The target is Protein ANTHESIS PROMOTING FACTOR 1 (APRF1) from Arabidopsis thaliana.

Target sequence: MSLTELDDGLVRRMAMGAVFSDFGGKIHSVGFHRTDDLLVTSSEDDSLRLFDIANAKQLKITYHKKHGTDRVCFTHHPSSLICSSRYNLESTGESLRYLSMYDNRILRYFKGHKDRVVSLCMSPINDSFMSGSLDRSVRLWDLRVNACQGILHLRGRPAVAYDQQGLVFAIAMEGGAVKLFDSRCYDKGPFDTFLVGGDTAEVNDIKFSNDGKSMLLTTTNNNIYVLDAYRGEKKCGFSLEPSQGTPIEATFTPDGKYVLSGSGDGTLHAWNIENPSEVARWENNIGVVSCLKWAPRRAMFVAASTVLTFWIPNDGESPAPADPPTDQQQ

Starting minibinder: SEKEIRITIKVPKEDAQEVLRKILELVEKYYVETWLEFEGDTVIIYITVRGSEEAIERFIEELEKLAKEEGVELEVERHEE

Folding the sequences together gives this model.
Amino acid sequence: MSLTELDDGLVRRMAMGAVFSDFGGKIHSVGFHRTDDLLVTSSEDDSLRLFDIANAKQLKITYHKKHGTDRVCFTHHPSSLICSSRYNLESTGESLRYLSMYDNRILRYFKGHKDRVVSLCMSPINDSFMSGSLDRSVRLWDLRVNACQGILHLRGRPAVAYDQQGLVFAIAMEGGAVKLFDSRCYDKGPFDTFLVGGDTAEVNDIKFSNDGKSMLLTTTNNNIYVLDAYRGEKKCGFSLEPSQGTPIEATFTPDGKYVLSGSGDGTLHAWNIENPSEVARWENNIGVVSCLKWAPRRAMFVAASTVLTFWIPNDGESPAPADPPTDQQQ
Amino acid sequence: SEKEIRITIKVPKEDAQEVLRKILELVEKYYVETWLEFEGDTVIIYITVRGSEEAIERFIEELEKLAKEEGVELEVERHEE
Repeated sequence: MSLTELDDGLVRRMAMGAVFSDFGGKIHSVGFHRTDDLLVTSSEDDSLRLFDIANAKQLKITYHKKHGTDRVCFTHHPSSLICSSRYNLESTGESLRYLSMYDNRILRYFKGHKDRVVSLCMSPINDSFMSGSLDRSVRLWDLRVNACQGILHLRGRPAVAYDQQGLVFAIAMEGGAVKLFDSRCYDKGPFDTFLVGGDTAEVNDIKFSNDGKSMLLTTTNNNIYVLDAYRGEKKCGFSLEPSQGTPIEATFTPDGKYVLSGSGDGTLHAWNIENPSEVARWENNIGVVSCLKWAPRRAMFVAASTVLTFWIPNDGESPAPADPPTDQQQ
Repeated sequence: SEKEIRITIKVPKEDAQEVLRKILELVEKYYVETWLEFEGDTVIIYITVRGSEEAIERFIEELEKLAKEEGVELEVERHEE
């Protein structure tokens, strides 16, 4: 259960490896399975694609032409996903789908949102998940039940995240406000509120570090903030070049010591947040990177635009998970 | 709602991109999901169609015409109720 230790040298040595360029448009989101070596993508070509990251192979594709694909995440099962819709929301109400890539079928539709889902987060501990929508609501769901379990009406574009233990969740909203809730009694309201970037900034995305100590935020004015997760104190911040309306994604490394992001000028950046400094900068030929995630258990990240790229250390090494089971290759 | 059926098509890898493109053009008119699996030199295409009996029959007729043109076989499985 130890994570692979990263240092500045290894981060600097990250380089583009495998490339997948047969997408029929922009990649909208990417997600890793928490423990298995799997990645899922959603794309403007209305596909969901499943990849084996250990072998750099595409395993499965599904096309959903009626609804499209937008936000996507794994459930705890390596073959099942939650995906949001881009199209036909008003005619069907089918804003969220629970589906199996093993059985190749839709398992459940979750209805209720009146506009696109822009933020999606699976609970790390049970079958609950949250969705934030342009309809100015956050909804709480259970995979086992069609009915929405809770609704929070908020201002602006919501971004949602669970902490690493699932005991706390965060919601970001208009005015740069970030509110923390106890997952078991969210109906009592938030137990804390922070302001980020002043009154005019909106938070696009929230992530907690695996150690639960830090919160990573990206804003509509192209800033990245690293906060103490529960005190709300800013640890560091970074400014990015504007991306002309495409949200830039930032990610922690699994140890929580580094942050990576794209930028509107097409570069990728890495910062050490324990001793704040930029440790790496990469120019790349795939344009503005809008999806960026570091694998939870490997020295590897993915960067995506209209092309999906896997990045590994320059010597081609992709370290196994801290407790590498041999069954991952079976 | 109405009925749901699953259709399976197996296509040699070298022909799969063209066949898939034609299928995806067809399915824009219908409430259909397309799922792909890769087995060596064969691509397996699963198509799940949901709708009224009439809509499903129209889709099957169009798909059978495409399959004949492309020289592939369809396997139809009914999974209603």

Every structure and binding outcome here comes from computation, not experiment.

## Step 1: V32F

Problem: V32, on the binder's second strand, only grazes target Y63. Should V32F bind worse than the starting design, our parent sequence?

Solution: Yes, it is predicted to bind worse, and V32 stays. No reliable binding pose emerges, so contacts cannot explain the result, though the ring may be too bulky here.

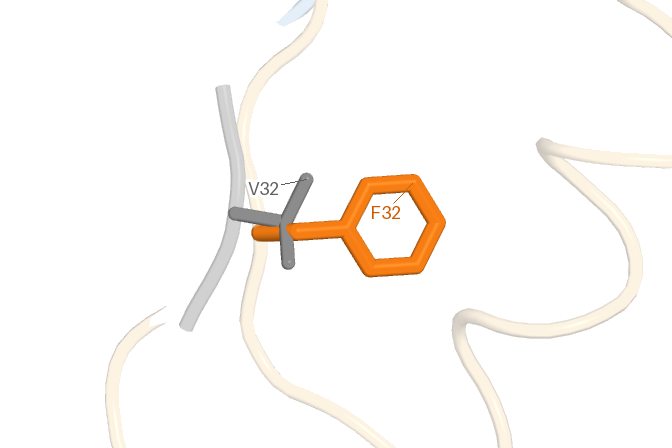
V32F, with the old side chain gray and the new one orange; target residues are blue in close-ups, but none is near enough to draw here. Only one of the repeated predictions is pictured each time, with dashes for its possible hydrogen bonds; the discussion ignores those that don't recur across predictions.

## Step 2: R6A and Y31R

Problem: R6, on the binder's first strand, hydrogen-bonds to the backbone of target D103 and N104. Binder Y31, in a loop, rests against target K66. Do R6A and Y31R together improve or spoil binding?

Solution: They spoil predicted binding and are dropped. The binder's placement becomes uncertain. Alanine cannot make arginine's side-chain hydrogen bonds, and R31 could repel target K66, so either substitution may be responsible.

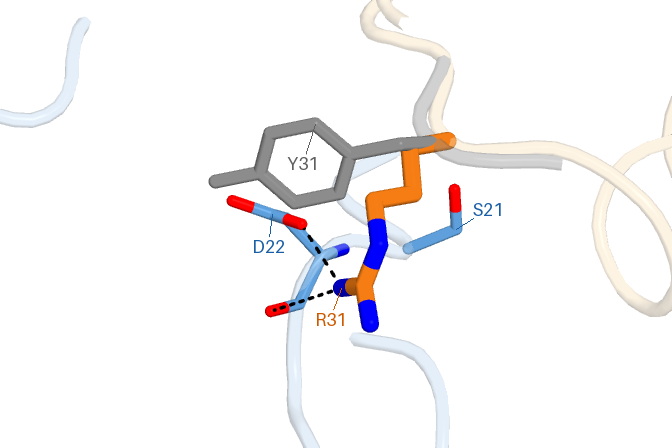
Y31R, with the old binder laid onto the new pose and target S21 and D22 drawn.

## Step 3: R6K and V32S

Problem: Binder R6 bonds to the target backbone, while V32 brushes target Y63. True or false: R6K with V32S would outperform the parent sequence.

Solution: False, the two are predicted to tie, and the parent stays. K6 has no lasting contact, and binder E37 stops packing against target K60, but S32 forms a backbone-to-backbone hydrogen bond with target K65. The gain may offset the losses.

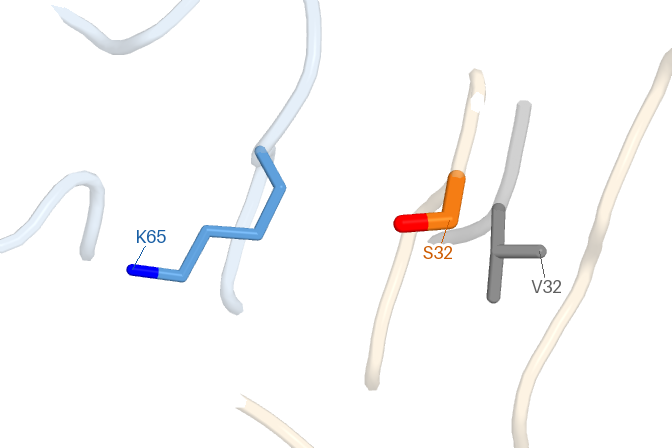
V32S beside target K65.

## Step 4: V32A and L36I

Problem: On the binder's second strand, V32 skims target Y63, while L36 pairs its backbone with target I61 and lies against I61 and Y63. Should V32A with L36I bind worse than the parent sequence?

Solution: No, it is expected to bind better, and both substitutions carry forward. I36 keeps leucine's contacts, and A32 lightly touches target Y63 and K65. Isoleucine's preference for strands may steady the pairing, but neither substitution can be credited alone.

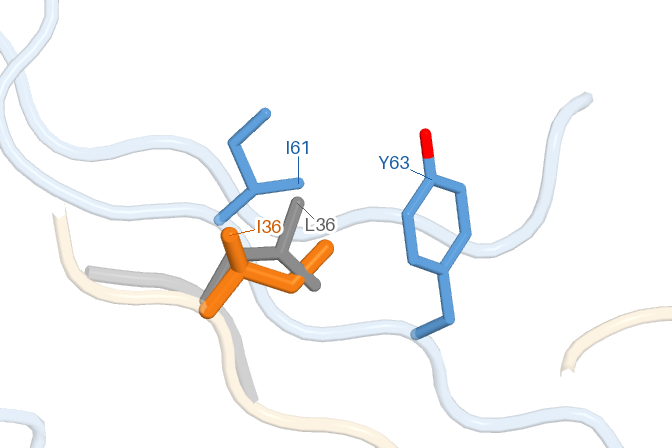
L36I with target I61 and Y63.

## Step 5: I36A

Problem: Binder I36 now covers target I61 and Y63. Does I36A help or harm binding?

Solution: It greatly harms predicted binding, so I36 stays. No dependable pose is found. A methyl group is probably too small to cover this hydrophobic patch.

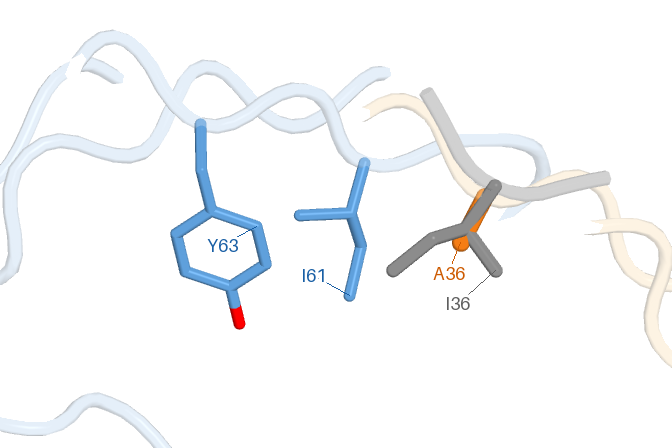
I36A with target I61 and Y63.

## Step 6: I36S

Problem: Besides packing, binder I36 shares a backbone hydrogen bond with target I61. True or false: I36S would beat the parent sequence.

Solution: False, it is predicted to fall far short and is discarded. The modelled complex is unreliable. Serine has the same backbone groups, which suggests that the nonpolar side chain is what is missed.

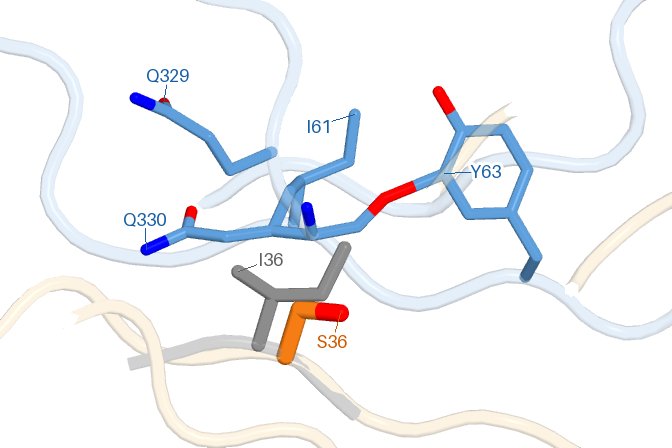
I36S with target I61, Y63, Q329 and Q330.

## Step 7: A32V and I36G

Problem: Binder A32 grazes target Y63 and K65, and binder I36 sits against target I61 and Y63. Should A32V with I36G bind worse than the parent sequence?

Solution: Yes, far worse by prediction, and neither is kept. The binder cannot be placed with confidence. Since the starting design accommodates V32, glycine is the likelier cause: it removes the side chain and can loosen a strand.

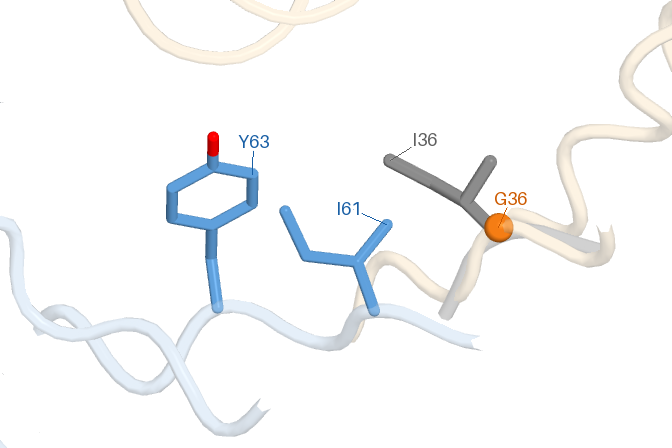
I36G with target I61 and Y63.

## Step 8: E33Q

Problem: E33, on the binder's second strand, lies against target H64 and I106. Does E33Q improve or spoil binding?

Solution: It badly spoils computed binding, and E33 remains. There is no trustworthy pose to inspect. Glutamine is similar in size but neutral, so the negative charge may matter on this lysine- and arginine-bearing surface, although E33 shows no salt bridge.

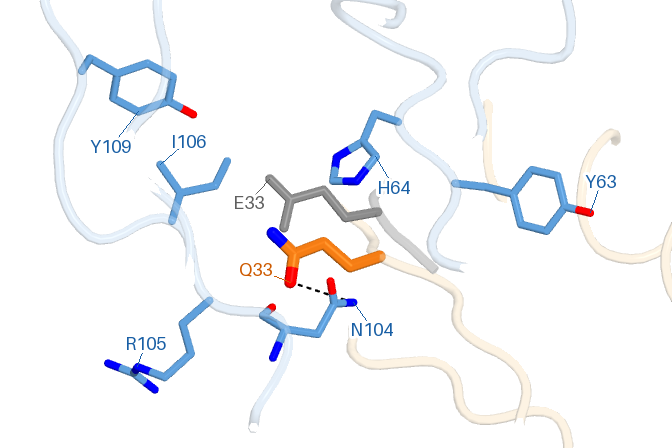
E33Q among target Y63, H64, N104, R105, I106 and Y109.

## Step 9: V27T

Problem: V27, in the binder's first helix, makes no consistent contact with the target. True or false: V27T would outperform the parent sequence.

Solution: True, predicted binding improves, and T27 joins the parent. It just reaches target K65. Binder W35 gains packing with target I106 and loses it with M101, while binder F38 loses its packing with target L59. A hydroxyl may suit the neighboring lysine, but these contacts offer no clear explanation.

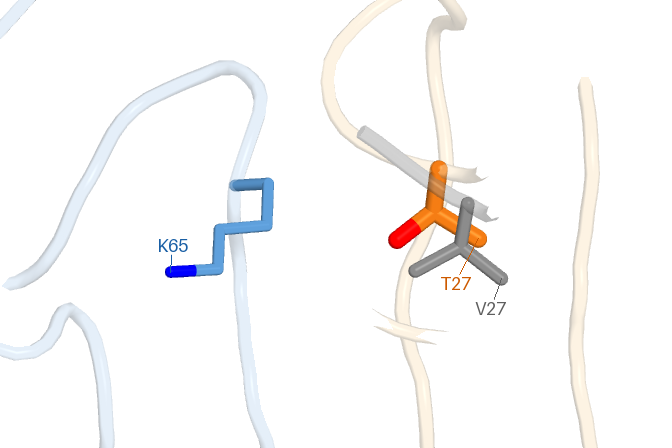
V27T beside target K65.

## Step 10: Y31G and T34V

Problem: Binder Y31 now leans on target K66 and H67 and hydrogen-bonds to H67 and E94. T34, on the binder's second strand, makes backbone hydrogen bonds with target T62 and Y63. Should Y31G with T34V bind worse than the parent sequence?

Solution: Yes, it is expected to bind far worse, and the parent stands. No convincing pose remains. Valine could still make the backbone bonds, so losing tyrosine's ring and hydroxyl is a plausible cause, but the effects cannot be separated.

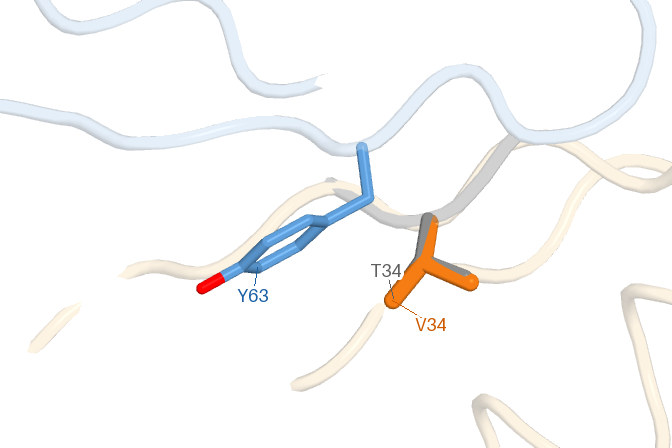
T34V beside target Y63.

## Step 11: E33W and W35S

Problem: Binder E33 touches target H64. Binder W35 nestles among target T62, H64, L99, N104, R105 and I106, and hydrogen-bonds to the N104 backbone. Do E33W and W35S help or harm binding?

Solution: They severely harm predicted binding and are set aside. The binding arrangement is unresolved. Serine probably leaves W35's niche empty, and tryptophan at 33 removes a charge that step 8 suggests is useful. Either could account for the drop.

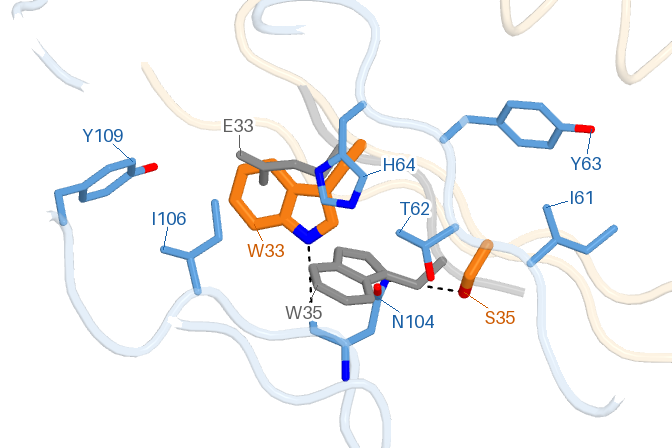
W35S and E33W with target I61, T62, Y63, H64, N104, I106 and Y109.

## Step 12: L24W and T34I

Problem: L24, in the binder's first helix, presses against target Y63 and K65, while binder T34 bonds through its backbone to target T62 and Y63. True or false: L24W with T34I would beat the parent sequence.

Solution: False, its computed binding is far weaker, and both are rejected. No pose is well supported. Two larger side chains might crowd target Y63, though this pair cannot tell us which matters more.

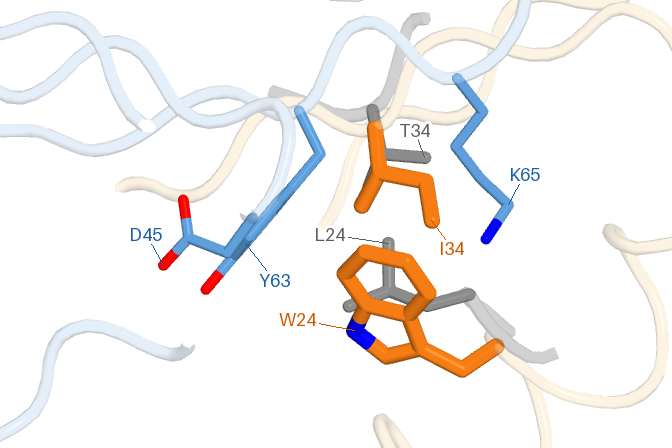
T34I and L24W with target D45, Y63 and K65.

## Step 13: Y46A

Problem: Y46, on the binder's third strand, rests on target N104. Should Y46A bind worse than the parent sequence?

Solution: No, it is predicted to bind better and becomes the parent. A46 has no persistent target contact, and binder W35 loses its packing with target I106. Those losses do not explain the gain. Perhaps the tyrosine crowds target N104, a hydrogen-bond partner for other binder residues.

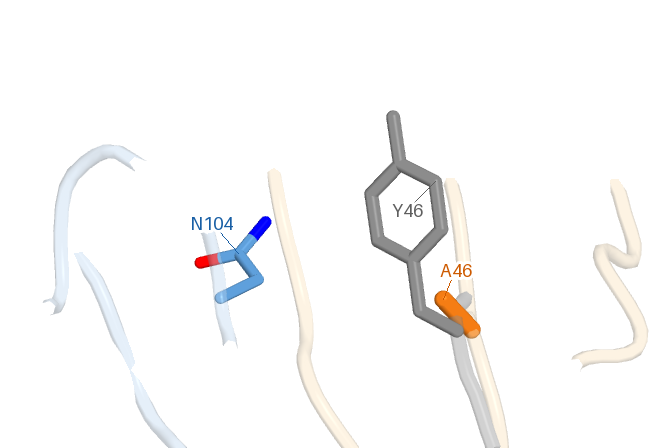
Y46A beside target N104.

## Step 14: L24W

Problem: Binder L24 still lies against target Y63 and K65. Does L24W alone improve or spoil binding?

Solution: It sharply spoils modelled binding, so L24 stays. W24 touches the same residues, but binder E28 and E33 lose their packing with target K65 and I106, respectively. Binder R6 shifts its hydrogen bond from the backbone of target N104 to that of D103 and nears the like-charged target R105, while binder W35 regains target M101. The large ring probably nudges the whole binder into a poorer fit.

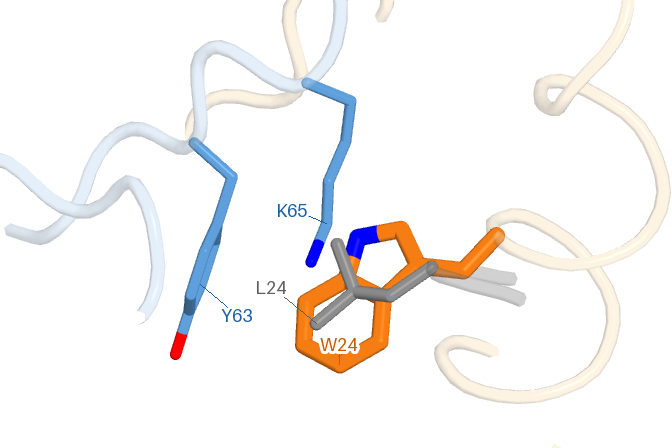
L24W with target Y63 and K65.

## What APRF1 wants from a binder

The best design carries V27T, V32A, L36I and Y46A. It is predicted to bind far better than the start, with moderate confidence in its modelled interface.

Final sequence: SEKEIRITIKVPKEDAQEVLRKILELTEKYYAETWIEFEGDTVIIAITVRGSEEAIERFIEELEKLAKEEGVELEVERHEE

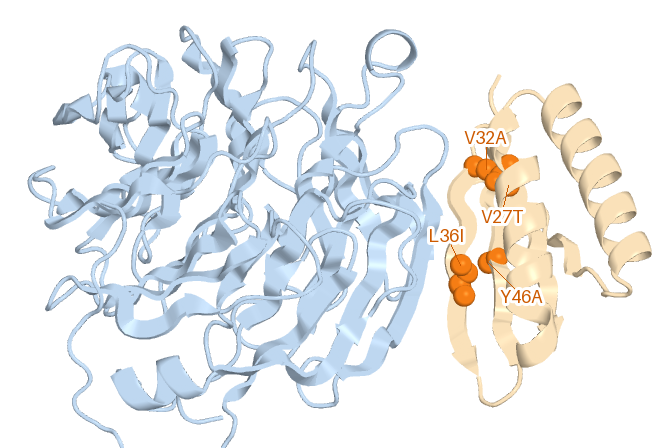
The whole final complex, with the target pale blue, the binder pale orange and side chains that differ from the start as orange spheres.

The predictions favor a binder strand that pairs with target I61 to Y63 through the backbones of positions 34 and 36. Position 36 needs a substantial hydrophobic side chain, such as isoleucine, over target I61 and Y63. Along that strand, the favored design keeps W35 in the niche around target L99 and N104, glutamate rather than glutamine at 33, and E37, never varied here, in a salt bridge with target K60.

Around this core, leucine at 24 fits against target Y63 and K65, and binder E28 also meets K65. Binder Y31 rests on target K66 and hydrogen-bonds to E94 and Y109. Binder R6 and R50 add hydrogen bonds to the target's N104 backbone and Y109, respectively. At the margins, the predictions prefer threonine at 27 and alanine at 46, and accept a small residue at 32.

They disfavor shrinking position 36, neutralizing E33, or placing a large aromatic ring at 24 or 32. Replacing Y31, T34 or W35 also looks risky, although that evidence comes only from paired substitutions.